Designing a minibinder for a YcgL domain

A phenylalanine in a loop marks the binding site on the target, a YcgL domain-containing protein from Gammaproteobacteria. Nearby strands offer both hydrophobic and charged side chains to an 89-residue minibinder.

Target sequence: MRVRVSVYKTSSHKNLFLYVSEAEGLSRVPQSLLCRFVDRLLVLNFELKVGNFLAKEDPEVVLRNIHQMGYHLQLPPVTKI

Starting binder: QLKLKGGTTEFNDNQFIFERNSKEKFFADGIEAEFFDNKNGKVYSVRLKAERLSKSKIRYIVDFSEPVKPTAGVLQAIADFLKIFAGVQ

Here is the predicted structure of the unmutated complex.
Amino acid sequence: MRVRVSVYKTSSHKNLFLYVSEAEGLSRVPQSLLCRFVDRLLVLNFELKVGNFLAKEDPEVVLRNIHQMGYHLQLPPVTKI
Amino acid sequence: QLKLKGGTTEFNDNQFIFERNSKEKFFADGIEAEFFDNKNGKVYSVRLKAERLSKSKIRYIVDFSEPVKPTAGVLQAIADFLKIFAGVQ
Repeated sequence: MRVRVSVYKTSSHKNLFLYVSEAEGLSRVPQSLLCRFVDRLLVLNFELKVGNFLAKEDPEVVLRNIHQMGYHLQLPPVTKI
Repeated sequence: QLKLKGGTTEFNDNQFIFERNSKEKFFADGIEAEFFDNKNGKVYSVRLKAERLSKSKIRYIVDFSEPVKPTAGVLQAIADFLKIFAGVQ
């Protein structure tokens, strides 16, 4: 499985990234999530496939979420005690 | 100004080079992307190259398809790109 992916960011939340397919864009992203990306900026386009490497995310999970829900949300890293 | 934590940076002609400490077994290499300079409305075609320099150090190279100046917009786009593929902060 492979998909052309667009990644968005928002200036409101550091290191919060929204992954969607290039083909569908934001069309299947819930409005409740889109309201958090009011000032969203397109960061990059790339092809994602099984066996690729993403630093903080599992590419199979990202691919599955984009296929099933139309998006994948990468949350900022959390510092724990 | 570009703030990439935990490493050293260099920009040569059409390459941005970032070296950082890492013992990770797996790392991004051979990634091709278009990244966006939203400050200037320009898109760049890039390839991420990576090589392990030692047991504790990795070098990442963001290789541009054309010569580029290290403007604030380009440096921000590089930072975002490396956050996704190289685990920088």

All structures and effects on binding here are a model's predictions, not measurements.

At the start, binder E34 and F36 pair through their backbones with target N45 and V43. The binder helix sets D80 against target K9, and I84 and F85 against hydrophobic residues around target L44. Binder F26 and A28 meet the loop phenylalanine, target F53. Each step edits the parent sequence, meaning the best binder so far. Residues belong to the binder unless labelled as the target's.

1. Q: Do N38F and F85W together raise binding? A: They don't; predicted binding is flat. F38 keeps the contact with target L41 but loses the hydrogen bond to the backbone of target L42. W85 stays against target F46 and L54, leaves target L44 and gains a backbone hydrogen bond with target A55. Gains and losses, including several elsewhere, may cancel. Neither edit is kept.

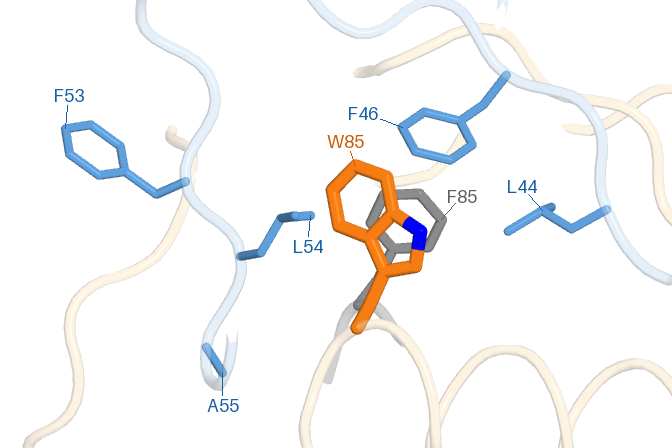
F85W, with the old side chain gray, the new one orange, and target L44, F46, F53, L54 and A55 blue. Dashes in these pictures mark polar contacts in a single prediction; a bond that most other predictions lack is treated as absent in the text.

2. Q: Relative to the parent sequence, would F26Y and D80Y raise or lower binding? A: Neither; it is expected to stay about the same. Y26 meets target F53 as phenylalanine does. Y80 gives up the salt bridge to target K9 but still lies against target K9 and V43, so ring packing may compensate. The parent sequence stands.

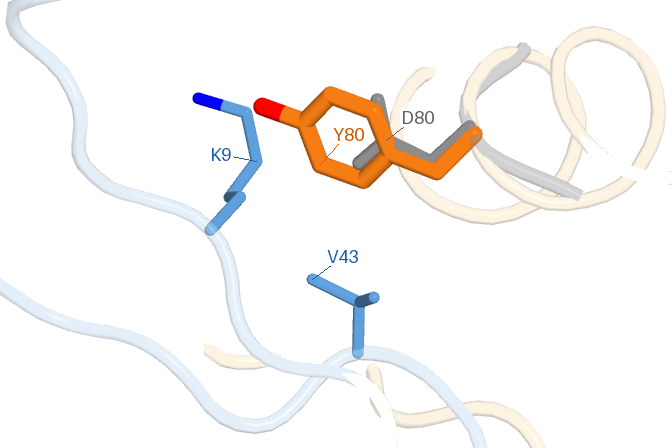
D80Y beside target K9 and V43.

3. Q: Do A28T and F35Y make the binder bind better? A: No, it is predicted to bind worse. T28 loses alanine's contact with target F53, and Y35 only grazes target V43 and L44, whereas F35 rests on the latter. Either loss could be responsible, and both edits are dropped.

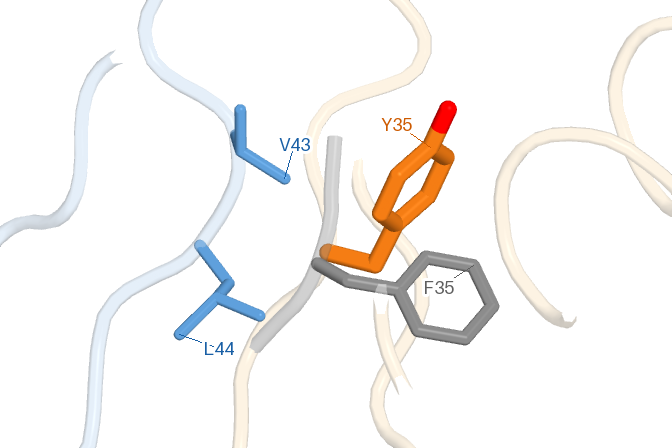
F35Y beside target V43 and L44.

4. Q: Could K69E and K83E give a tighter hold on the target? A: No, the modelled hold stays similar. Position 69 makes no lasting contact either way. E83 retains lysine's hydrogen bond to target N15 and its packing with target N15 and F17, suggesting that these need no positive charge. Neither edit is kept.

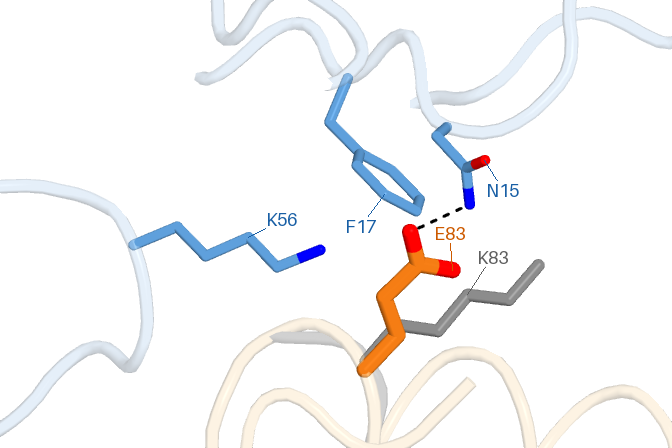
K83E with target N15, F17 and K56.

5. Q: Suppose Q76E and A86V are present. Is this a poorer binder? A: No, it is predicted to be a better one. Q76 only brushes target K9, whereas E76 forms a salt bridge with it, alongside D80. Position 86 skims target A55 before and after. The new charge pair is the likelier cause, though it is not tested alone. Both edits enter the parent sequence.

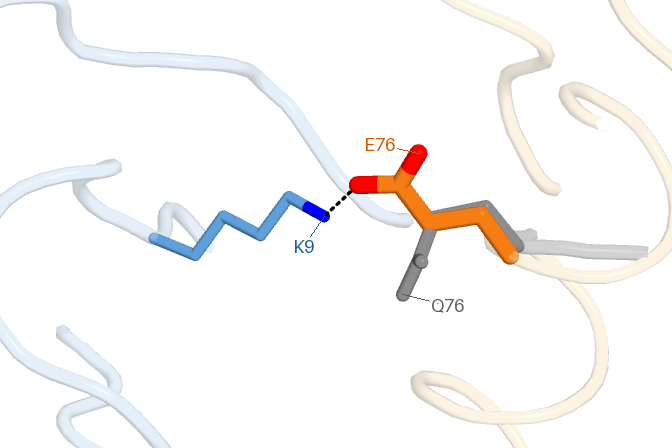
Q76E beside target K9.

6. Q: In what direction, if any, do I84S and V86K move binding? A: Sharply downward, by prediction. I84 nestles against target V7, F17 and L44. The small, polar S84 keeps only F17 of these, reaching target N15 and Q74 instead, while K86 leans on target K56. The binder shifts, and the salt bridge from E76 breaks. Lost hydrophobic packing plausibly drives the decline, and both edits are discarded.

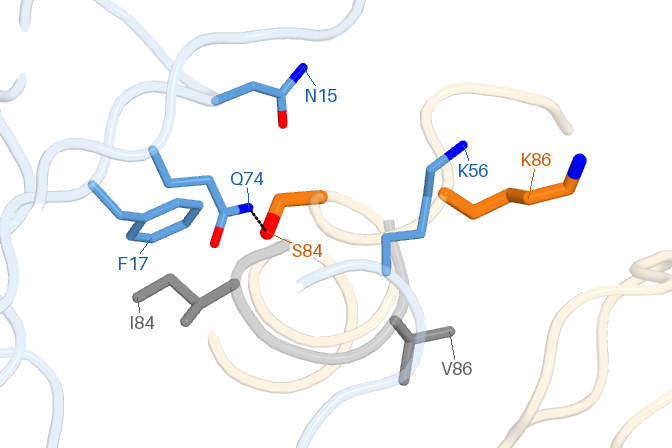
I84S and V86K with target N15, F17, K56 and Q74, the old binder overlaid on the new pose.

7. Q: Do F36R and I84E raise binding? A: They don't; they lower predicted binding greatly. R36 keeps the backbone pairing, but of the ring's packing along target L42 to N45, only that with L42 survives. E84 hydrogen-bonds to target Y19 but leaves target V7 and L44. Both edits put charge on largely nonpolar surface, which is probably costly. Neither is kept.

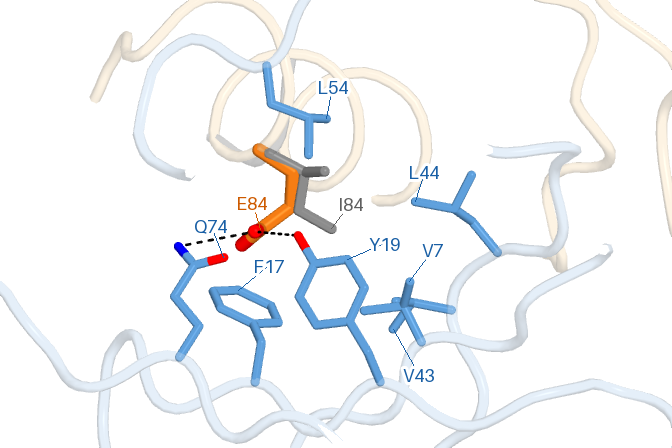
I84E among target V7, F17, Y19 and L44.

8. Q: Against the parent sequence, would D80A and I84V raise or lower binding? A: Lower it, the model predicts. A80 still touches target V43, but target K9 loses its salt bridges to both D80 and E76. The shorter V84 trades target V7 for target Y19. The missing charge pairs may explain the drop, although valine could contribute. The parent sequence is unchanged.

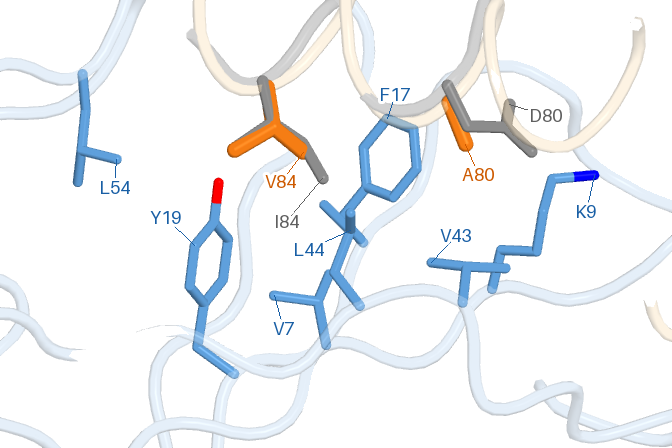
I84V and D80A with target V7, K9, F17, Y19, V43 and L44.

9. Q: Do K25R, F36W and K83R make the binder bind better? A: No, computed binding stays about the same. Position 25 remains at the fringe of target F53. W36 keeps the strand pairing and covers target L42 and V43, though no longer target L44 and N45. R83 exchanges target N15 for the like-charged target K14. These losses carry no evident net cost, but the edits are not adopted.

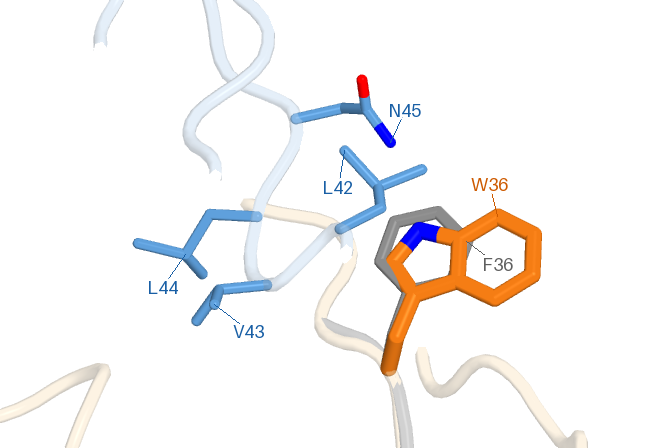
F36W along target L42, V43, L44 and N45.

10. Q: Could F35I, I78L and K83S tighten the hold? A: Yes, a tighter hold is predicted. I35, like F35 in this parent sequence, only grazes target V43 and L44, and position 78 has no steady partner on the target. S83 keeps target F17 but gives up target N15. The contacts do not explain the gain. All three edits carry forward.

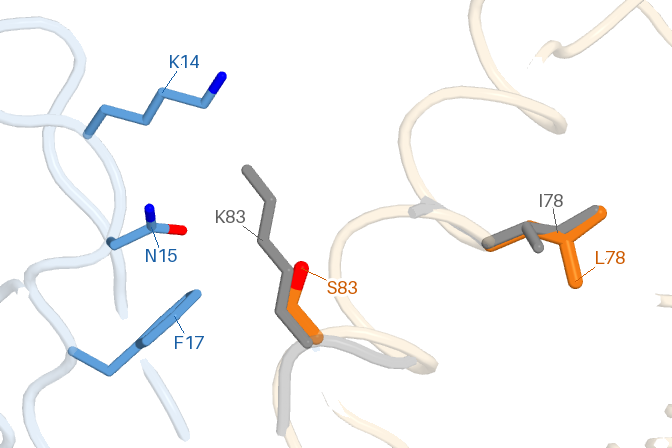
K83S and I78L, shown with target K14, N15 and F17.

11. Q: Suppose D80Y and I84Y are present. Does the binder become poorer? A: Yes, by prediction. Y84 adds target Y19 and V43 to isoleucine's contacts, but Y80 cannot form a salt bridge with target K9, and E76 loses its own. Since D80Y is tolerated in step 2, crowding at position 84 or the lost E76 bridge may be responsible. Both edits are dropped.

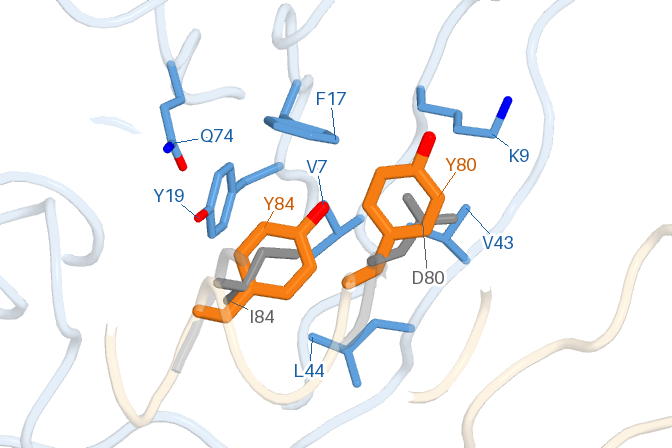
I84Y and D80Y with target V7, K9, F17, Y19, V43 and L44.

12. Q: Which way, if any, do F11P and P70N move binding? A: Neither way; predicted binding stays about level. Neither position makes steady contact with the target before or after, which fits the result. The parent sequence stands.

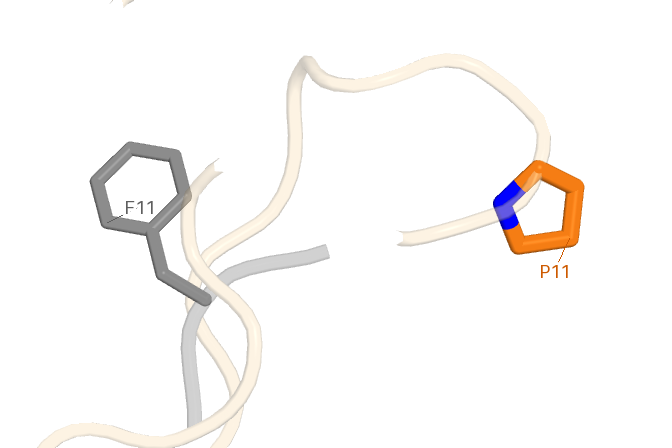
F11P, with the old binder overlaid on the new pose and no target residue near enough to draw.

13. Q: Do F36L and F85I raise binding? A: They don't; they lower it in the model. L36 preserves the backbone pairing but no longer reaches target L44 and N45. I85 keeps target F46 and gains a backbone hydrogen bond with target A55, yet loses target L44 and L54. The smaller side chains seem to cover less than the rings do. Neither is kept.

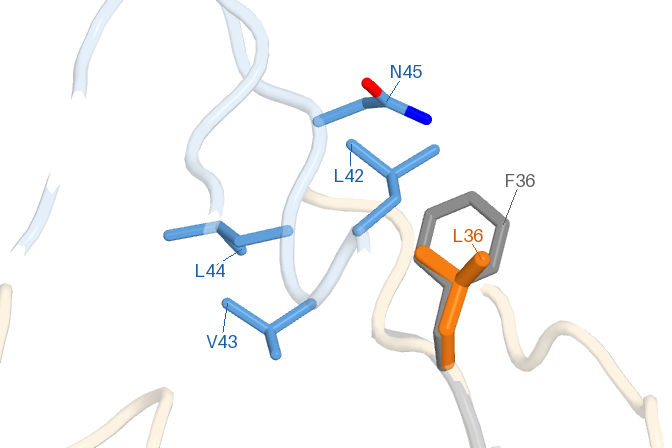
F36L along target L42, V43, L44 and N45.

14. Q: Compared with the parent sequence, would E34Y and F85Y raise or lower binding? A: They are expected to lower it. Y34 still pairs with target N45 and removes a like-charge approach to target E22, but forfeits the salt bridge to target R4. Y85 retains target F46 and L54 while losing target L44. The lost bridge or a hydroxyl in nonpolar surroundings could account for the drop. Both edits are set aside.

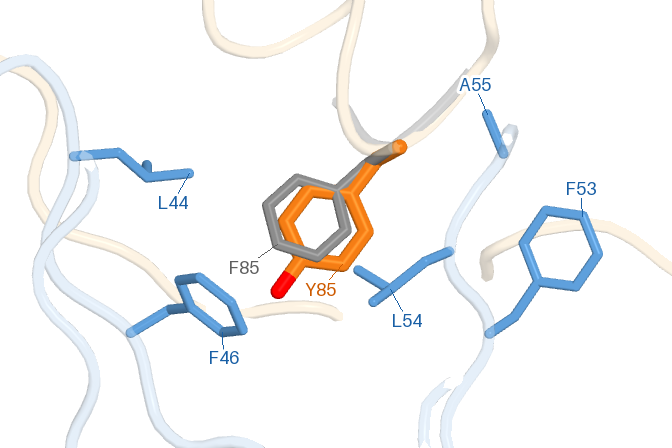
F85Y among target L44, F46, F53, L54 and A55.

15. Q: Do F26I, E76W and F85I make the binder bind better? A: No, predicted binding is worse. I26 loses target F53, W76 loses the salt bridge to target K9, and I85 keeps target L44 and F46 but again misses target L54. Any of these could matter, and none of the edits is kept.

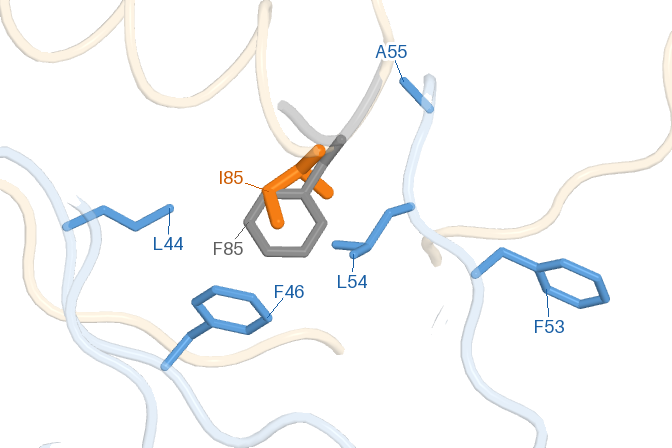
F85I among target L44, F46, F53, L54 and A55.

16. Q: Could F27P and G41K give a tighter hold? A: No, the computed hold stays similar. Proline takes over phenylalanine's contact with target F53, suggesting that this contact needs no aromatic ring. Position 41 has no lasting target contact in either form. The parent sequence is retained.

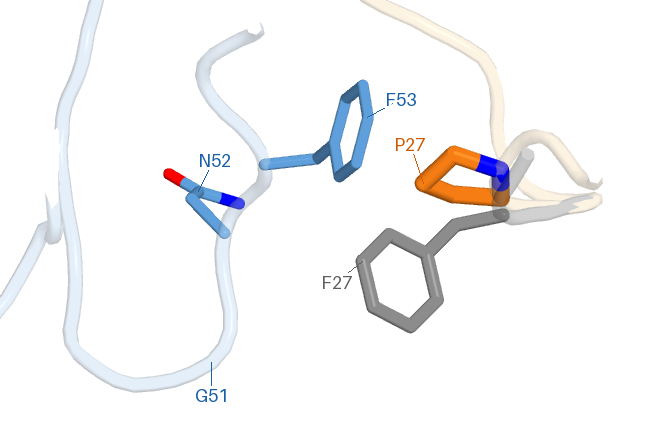
F27P beside target G51, N52 and F53.

17. Q: Suppose F27Y and L78I are present. Is the binder poorer? A: No, it is predicted to be better. Y27 touches target F53 more lightly than F27 does, while A28 settles against it. I78 restores the starting residue, still without steady target contact, and I84 loses target V7. The contacts offer no clear explanation. Both edits are kept.

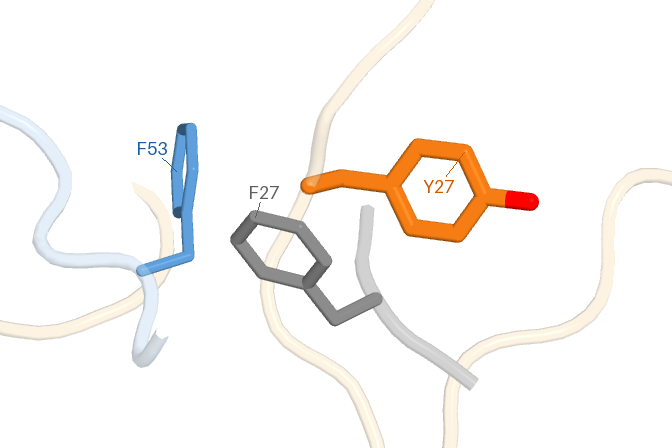
F27Y beside target F53, the old binder overlaid on the new pose.

The design from step 17 is the best overall, with predicted binding far better than that of the start. It carries F27Y, F35I, Q76E, K83S and A86V.

Final binder: QLKLKGGTTEFNDNQFIFERNSKEKFYADGIEAEIFDNKNGKVYSVRLKAERLSKSKIRYIVDFSEPVKPTAGVLEAIADFLSIFVGVQ

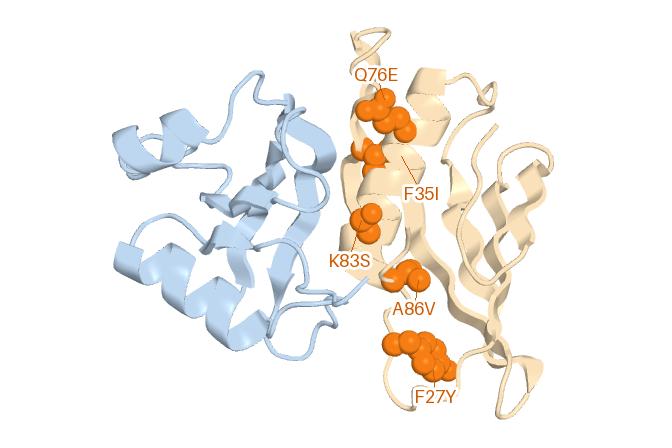
The final complex, with the target pale blue, the binder pale orange and side chains that differ from the start as orange spheres.

The predictions favor a binder that pairs a strand with target V43 and N45 and covers the neighboring hydrophobic surface. That means isoleucine at 84, against target F17 and L44, and large aromatic side chains at 36 and 85, where phenylalanine serves and tryptophan appears tolerated. Around this core they favor acidic residues, E34 for target R4 and E76 with D80 for target K9, along with an aromatic residue at 26 and alanine at 28 beside target F53. Position 83 accepts varied polar side chains.

Because the edits come in groups, individual preferences remain inferences. The predictions weigh most heavily against designs with serine or glutamate at 84, the latter paired with arginine at 36. They also disfavor designs that resize I84, replace the rings at 36 and 85 with smaller branched side chains, or give up the salt bridges from E34 or E76.